The target was HrpE/YscL/FliH and V-type ATPase subunit E, from Pseudomonas.

Target sequence: MKSEALLEQAALEVWKRADAQLGRWERDRLVMCQSIEHYATSVTNEVLRSLLEETPHPKRLAALIKQLLVSQVHEVKATLFCHPFEIDEIEQYLSKSKSTVWKLQPDEMITLQTLVLKTDEGDFVISWNSMLDNFFNRTKTP

Starting nanobody, numbered sequentially along the chain: QVQLQESGGGLVQAGGSLRLSCAASGSISNYPKMGWYRQAPGKQREFVAISSGRHEVEAGSVKGRFTISRDNAKNTVYLQMNSLEPEDTAVYYCNVFENSRFYWGQGTQVTVSA

Modelled complex:
Amino acid sequence: MKSEALLEQAALEVWKRADAQLGRWERDRLVMCQSIEHYATSVTNEVLRSLLEETPHPKRLAALIKQLLVSQVHEVKATLFCHPFEIDEIEQYLSKSKSTVWKLQPDEMITLQTLVLKTDEGDFVISWNSMLDNFFNRTKTP
Amino acid sequence: QVQLQESGGGLVQAGGSLRLSCAASGSISNYPKMGWYRQAPGKQREFVAISSGRHEVEAGSVKGRFTISRDNAKNTVYLQMNSLEPEDTAVYYCNVFENSRFYWGQGTQVTVSA
Repeated sequence: MKSEALLEQAALEVWKRADAQLGRWERDRLVMCQSIEHYATSVTNEVLRSLLEETPHPKRLAALIKQLLVSQVHEVKATLFCHPFEIDEIEQYLSKSKSTVWKLQPDEMITLQTLVLKTDEGDFVISWNSMLDNFFNRTKTP
Repeated sequence: QVQLQESGGGLVQAGGSLRLSCAASGSISNYPKMGWYRQAPGKQREFVAISSGRHEVEAGSVKGRFTISRDNAKNTVYLQMNSLEPEDTAVYYCNVFENSRFYWGQGTQVTVSA
């Protein structure tokens, strides 16, 4: 009787310890799973930002023009303003596209890697940094 | 490495003219973008003119008075400054834009007396 009771008590203690340890491992796993999307997103965005900051100047200008062309589907009469140091590259990219109704004009008050499109319906401003910020805000997830 | 040699600055009376020159040498392309900026005491450096491969652009404040020109064989740009005003008094800097960077000369003083 006493030896059977002691064995049963020892078995319950082993079971309680095992159950407690499984509970701890499961909680640790859940915390890791809850964190995994956050870490994956944070690492991915940091790598992408680092690579995008190596983008050569001409490719940055091409990307800005493409984004304006996507945003401005209409063949509306407009004037595109850019920094004088960038006018040759922007002129070259515009000549390759079908948006030939835009006039190109230099403006020394506009910073590098920034474009201003003035239309009768309003002004549209895009820059490399604002385009990157918009991209990473769209890729942020909980 | 890029080297810039400016010349032509000095003292002139209002209404007068000066011609600045800037020669570029070193590790540059055959047709670098070259230009002029200026900085008056206590003010930020401001754009004056650029000669690119296809365009010459002067700042609105000096358009009609200043003309940029270029000798591609010597990688040299010139700034012809006419009808000078005391407000044009500044240190004039030549620059080259190459590899997404600005390279600057040491500057030449232009002083316009009333």

All structures, and every verdict on whether a substitution strengthened, weakened or maintained binding, were computed rather than measured.

The first design, Lys33Tyr in the nanobody's CDR1, was predicted to be strongly deleterious. The lysine had formed a salt bridge with target Glu89, lain against target Phe85 and donated a hydrogen bond to that residue's backbone. With tyrosine, the complex could not be modelled reliably. A rigid, uncharged ring probably could not replace a flexible chain ending in a positive charge, and Lys33 stayed.

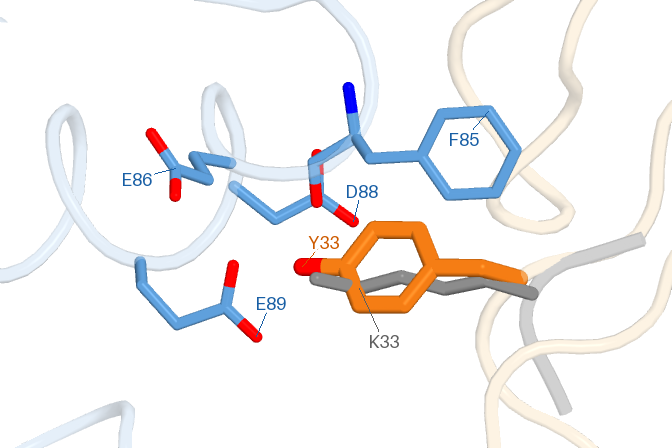
Lys33Tyr laid onto the earlier design's pose near target Phe85, Glu86, Asp88 and Glu89, with the old side chain gray, the new one orange and target residues blue. Throughout, dashed lines are the polar contacts of just the one model drawn; the discussion ignores those that don't recur across predictions.

Ile50Leu and Glu58Tyr, made together in CDR2, were predicted to be beneficial. Leucine rested on target Pro84 and Phe85 as isoleucine had, and neither residue at position 58 touched the target consistently. The contacts therefore did not explain the gain, and neither substitution could be credited alone. Both were carried forward in what became the best design so far.

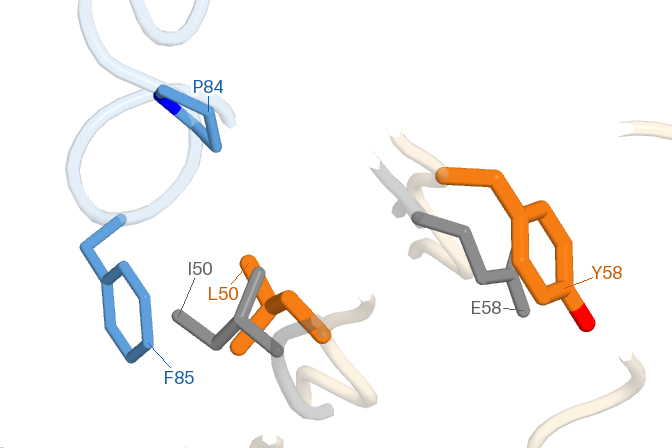
Ile50Leu and Glu58Tyr, shown with target Pro84 and Phe85.

On that background, Leu50Tyr was predicted to be very harmful. Leucine had supplied a compact hydrophobic surface for target Pro84 and Phe85, whereas tyrosine gave no dependable binding arrangement. A site that accommodated both leucine and isoleucine may have lacked room for a longer ring with a polar tip.

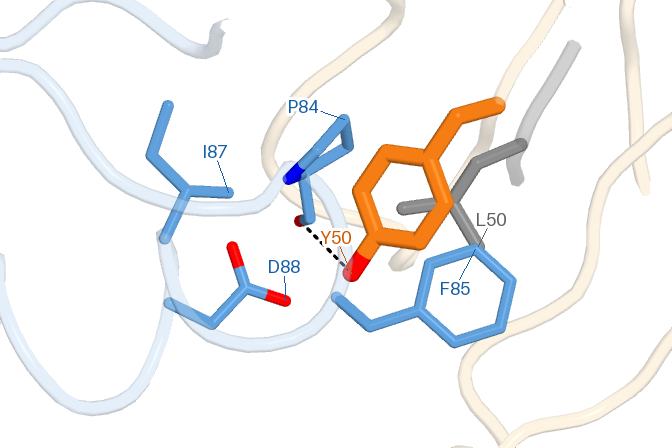
Leu50Tyr beside target Pro84, Phe85, Ile87 and Asp88.

For Lys33Val in CDR1, the predicted effect was severely deleterious. Valine could offer neither the salt bridge to target Glu89 nor the side-chain hydrogen bond to the backbone of target Phe85, and no convincing complex emerged. Taken with the tyrosine result, this suggested that hydrophobic contact could not substitute for lysine's amino group.

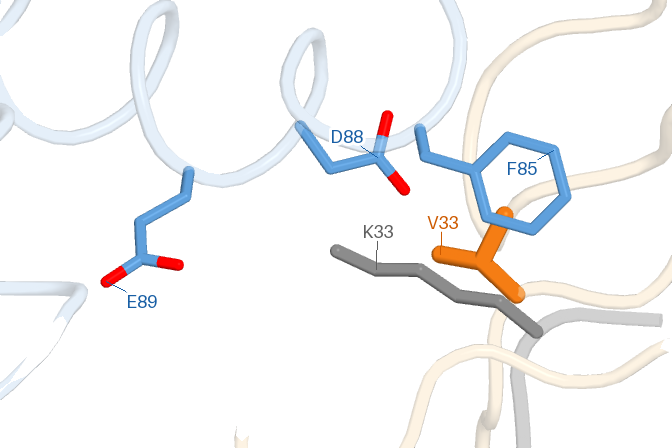
Lys33Val with target Phe85, Asp88 and Glu89.

Val57Glu, in CDR2, was predicted to be highly harmful. Valine had sat against target Pro84 and Pro106, and the glutamate variant could not be placed with confidence. Pressing a carboxylate against proline rings would cost it water without providing a partner, and the acidic surroundings may have added repulsion.

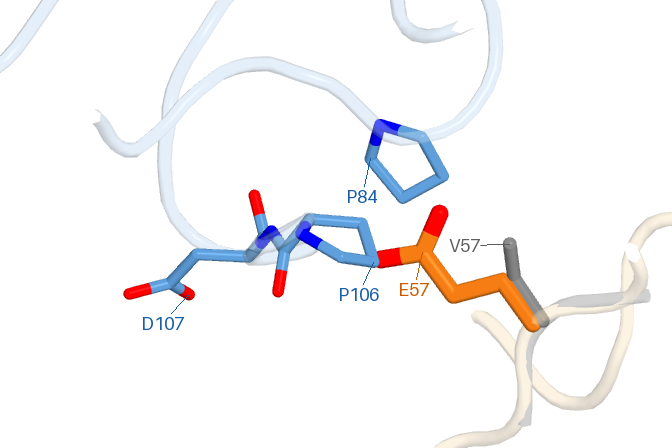
Val57Glu laid onto the earlier design's pose, near target Pro84, Pro106 and Asp107.

In CDR3, Asn95Phe was predicted to be strongly deleterious. Asparagine had only grazed target Phe85, and phenylalanine made fuller contact. However, binder Lys33 lost its hydrogen bond to the Phe85 backbone, and binder Phe97 came away from target Leu112. The added bulk seemed to gain local packing at its neighbours' expense.

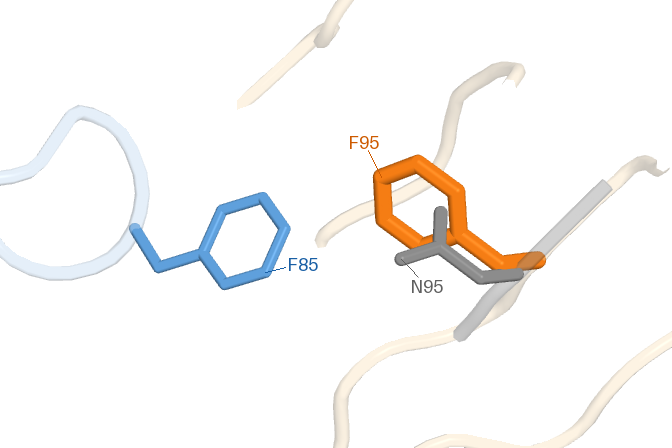
Asn95Phe next to target Phe85.

The next design carried Phe102Val in CDR3 and was predicted to be very harmful to binding. The binder's phenylalanine had met the ring of target Phe85; with valine, the binding mode became uncertain. The short, branched side chain probably could not fill the same space.

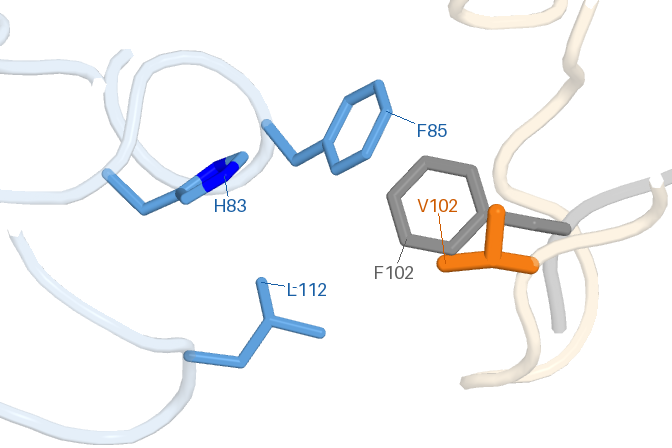
Phe102Val with target His83, Phe85 and Leu112.

Phe102Tyr, at the same position, was predicted to be severely deleterious. Although it preserved the ring that had contacted target Phe85, it yielded no trustworthy model of the complex. The only addition was a hydroxyl, which may have been crowded or buried without a partner.

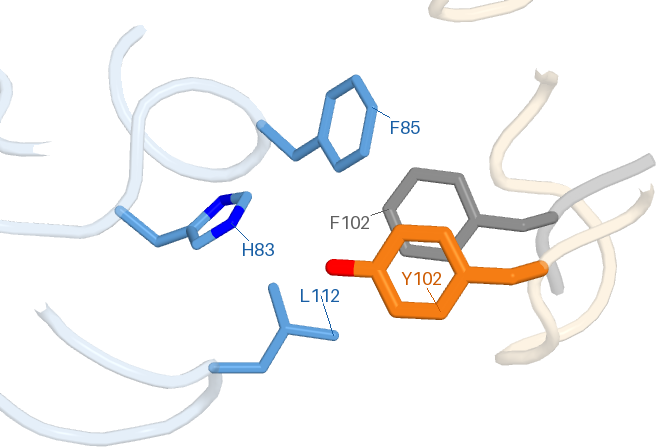
Phe102Tyr with target His83, Phe85 and Leu112.

Ser100Gly, also in CDR3, was predicted to be helpful. Serine had leaned on target His57, while glycine only brushed target His57 and Leu112, so closer packing was not an evident cause. Glycine permits backbone angles that other residues disfavor and may have let the loop settle more comfortably. This became the best design so far, with Gly100 joining Leu50 and Tyr58.

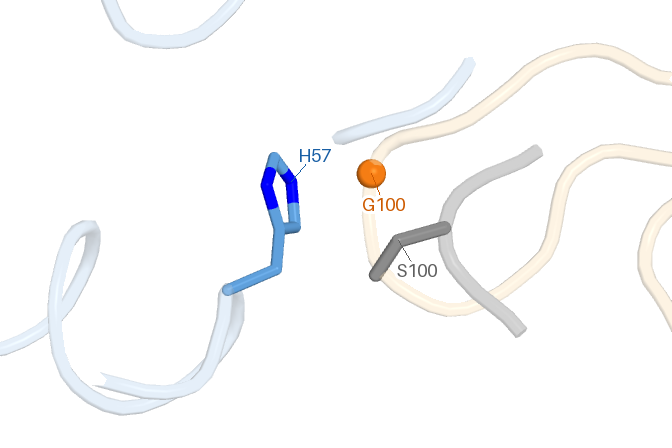
Ser100Gly near target His57.

The CDR2 pair Ser52Ala and Ala59Tyr was predicted to be highly deleterious. Ser52 had hydrogen-bonded to target Asp88, Ala59 had made marginal contact with target Glu108, and the variant had no reliable placement on the target. Removal of the serine hydroxyl, the much larger residue at position 59, or both could have been responsible.

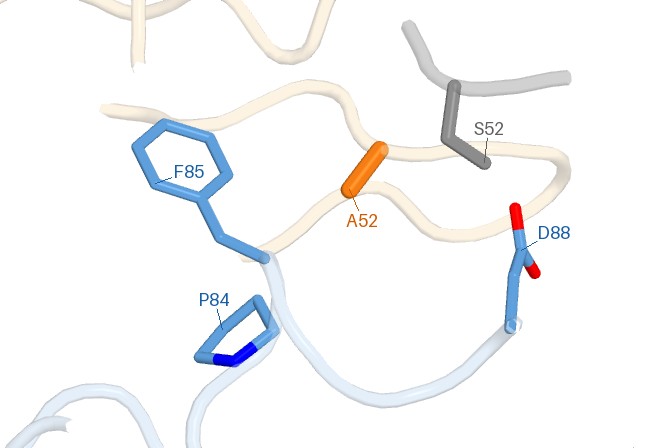
Ser52Ala with target Pro84, Phe85 and Asp88.

Arg54Asn in CDR2 was predicted to be neutral. Arginine had lain along target Asp88 and formed a salt bridge with target Glu91, whereas asparagine scarcely reached Asp88. The salt bridge apparently contributed little on balance, as often happens when water competes for the charges. The best design so far retained Arg54.

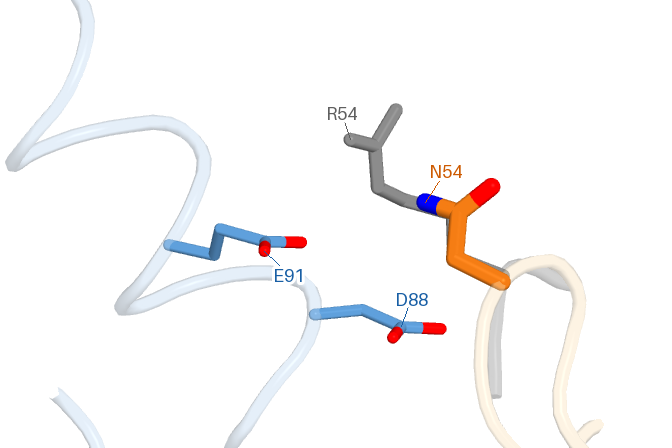
Arg54Asn beside target Asp88 and Glu91.

With Arg54Pro, the predicted effect was harmful. Proline maintained contact with target Asp88, which binder Lys33 now also touched, but the salt bridge to target Glu91 was gone. Since asparagine had given up that bridge harmlessly, the likelier cause was proline's constrained backbone or its lack of an amide hydrogen.

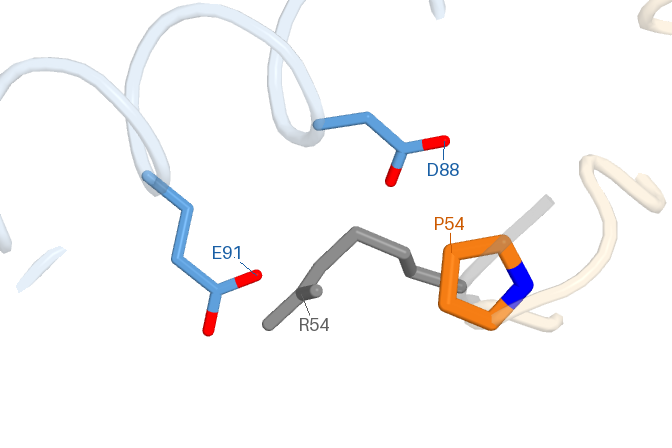
Arg54Pro beside target Asp88 and Glu91.

Back in CDR3, Asn95Met was predicted to be very harmful. In the best design so far, asparagine now nestled against target Phe85, and methionine did likewise, but binder Lys33 lost its hydrogen bond to the Phe85 backbone. Phenylalanine at position 95 had broken the same bond, suggesting that this residue influenced how the lysine met the target.

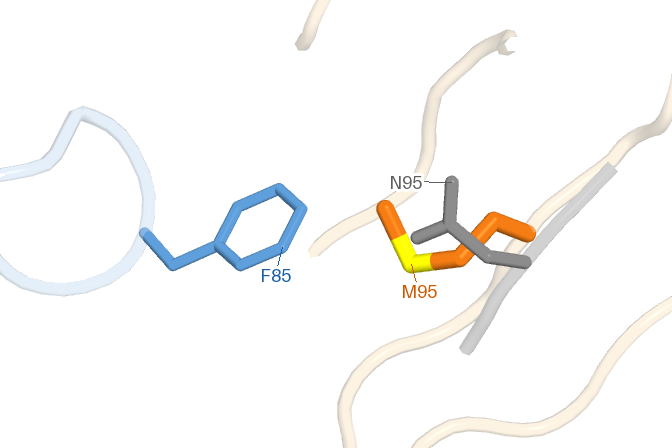
Asn95Met next to target Phe85.

Combining Leu50Ile in CDR2 with Phe97Leu in CDR3 was predicted to be deleterious. Each position kept its target partners, Pro84 and Phe85 for residue 50, and Phe85 and Leu112 for residue 97. Elsewhere, binder Arg54 gained a hydrogen bond to the backbone of target Asp88, but Phe85 lost its hydrogen bond from binder Lys33 and its contacts with the framework residues Tyr37 and Phe47. The pocket around Phe85 appeared to loosen, though neither substitution could be blamed individually.

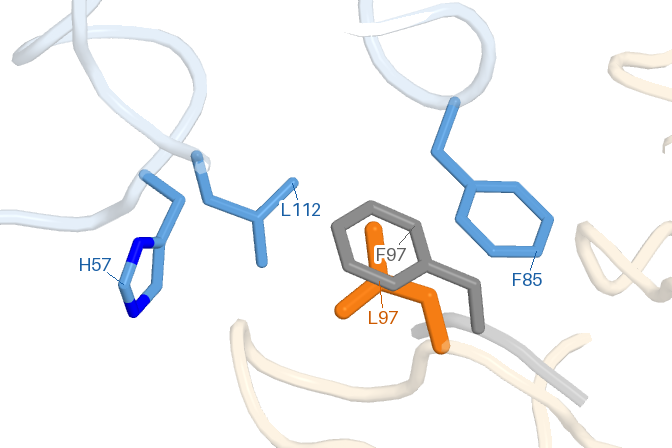
Phe97Leu with target His57, Phe85 and Leu112.

Made alone, Phe97Ser was predicted to be strongly deleterious. The binder's ring had spanned target Phe85 and Leu112, and without it no well-defined complex was obtained. A small polar side chain presumably left that hydrophobic surface poorly covered.

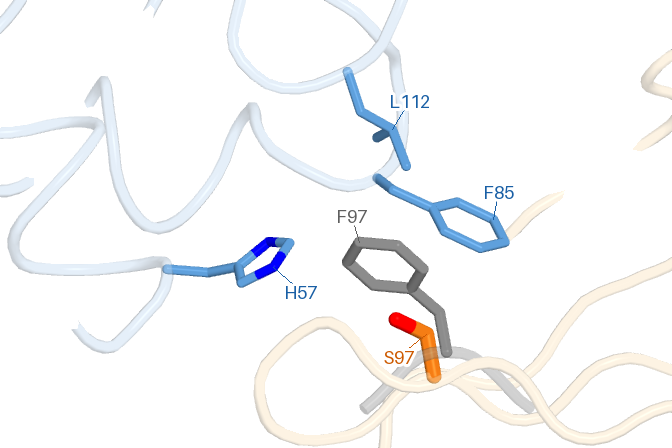
Phe97Ser with target His57, Phe85 and Leu112.

Leu50Ile together with Asn95Gly was predicted to be highly harmful. Isoleucine still met target Pro84 and Phe85, but glycine gave up the asparagine's contact with Phe85. That target residue also lost its backbone hydrogen bond from binder Lys33 and its packing with binder Phe47. The two effects could not be separated, although every design that replaced Asn95, with a larger or a smaller residue, lacked the Lys33 bond.

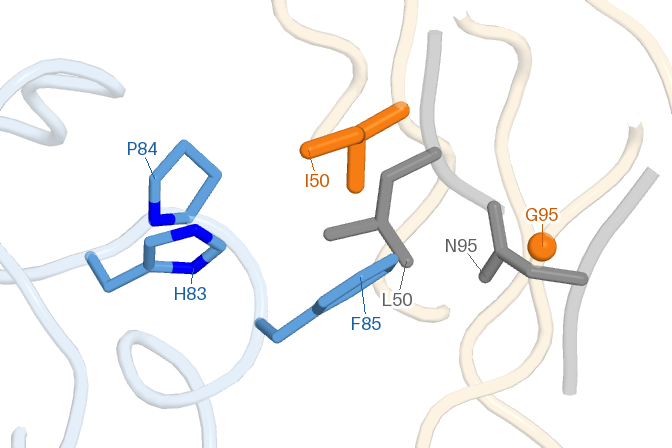
Leu50Ile and Asn95Gly, shown with target His83, Pro84 and Phe85.

The CDR3 substitution Phe102Ile was predicted to be severely deleterious. Phenylalanine by now touched target His83, Phe85 and Leu112, and isoleucine retained the latter two. Binder Tyr37 and Phe47 also separated from Phe85, and a new hydrogen bond between binder His55 and target Glu91 evidently did not compensate. Alongside the valine and tyrosine results, this pointed to a need for a flat, wholly nonpolar ring.

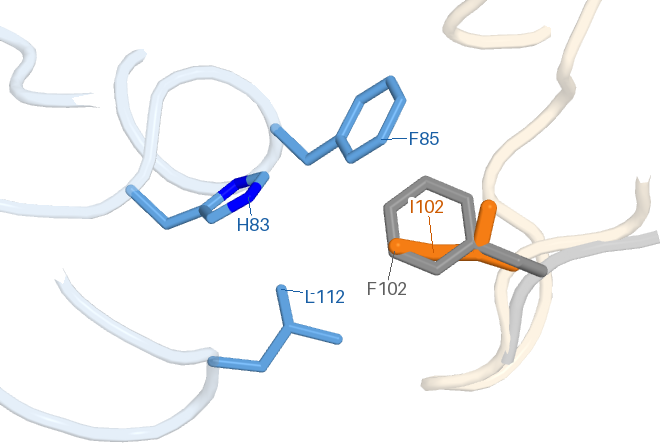
Phe102Ile with target His83, Phe85 and Leu112.

Gly53Pro in CDR2 was predicted to be beneficial. Glycine had made no persistent contact and proline only skimmed target Asp88, so the contacts explained little. Proline may have stiffened the loop in a shape suited to the target, an effect that would depend on exact position, given the result at residue 54. The substitution was kept.

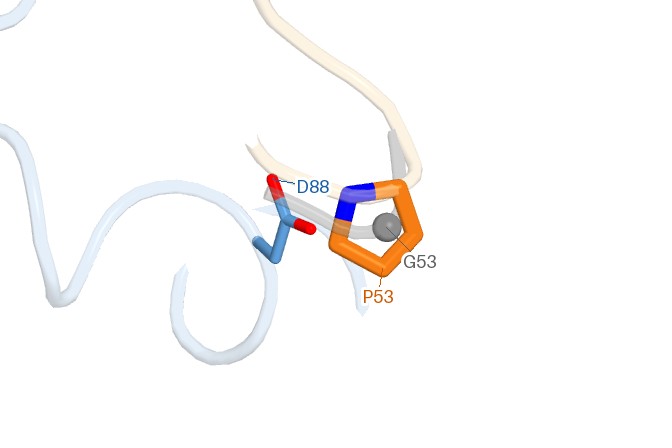
Gly53Pro near target Asp88.

That design was the best overall, carrying Ile50Leu, Gly53Pro, Glu58Tyr and Ser100Gly. It was predicted to bind far better than the starting nanobody, with moderate confidence in the modelled interface.

Final sequence: QVQLQESGGGLVQAGGSLRLSCAASGSISNYPKMGWYRQAPGKQREFVALSSPRHEVYAGSVKGRFTISRDNAKNTVYLQMNSLEPEDTAVYYCNVFENGRFYWGQGTQVTVSA

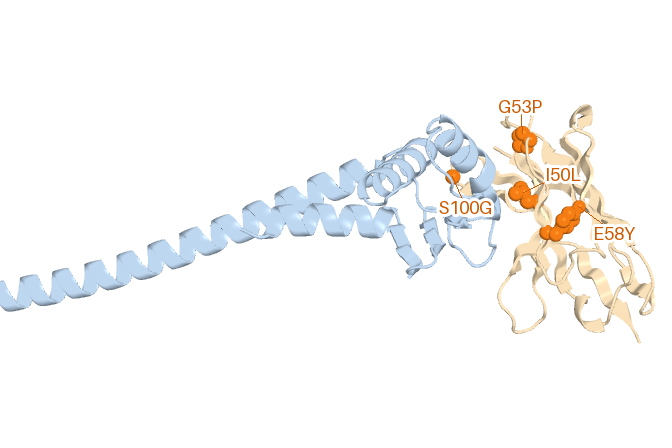
The whole final complex, with the target pale blue, the binder pale orange and the side chains that differ from the start as orange spheres.

Overall, the predictions favored a binder that enclosed target Phe85 and neighbouring Pro84 in a closely fitted, largely hydrophobic pocket. Binder Tyr37, Phe47, Leu50, Phe97 and Phe102 lined it, with Phe97 and Phe102 extending to target Leu112 and nonpolar Val57 covering target Pro84 and Pro106. The preferred polar residues were lysine at binder position 33, reaching target Glu89 and the Phe85 backbone, and asparagine at 95, which appeared to support that arrangement. Binder Ser52 and His55 supplied hydrogen bonds to Asp88 on the target's acidic helix, while the salt bridge from binder Arg54 seemed dispensable.

The predictions disfavored uncharged replacements for binder Lys33, tyrosine at 50, proline at 54, a negative charge at 57, extra bulk at 95, a small polar residue at 97 and every tested alternative to phenylalanine at 102. They favored keeping the pocket's chemistry intact while adjusting loop positions with little direct contact: proline at 53, glycine at 100 and tyrosine at 58, the last introduced only together with leucine at 50.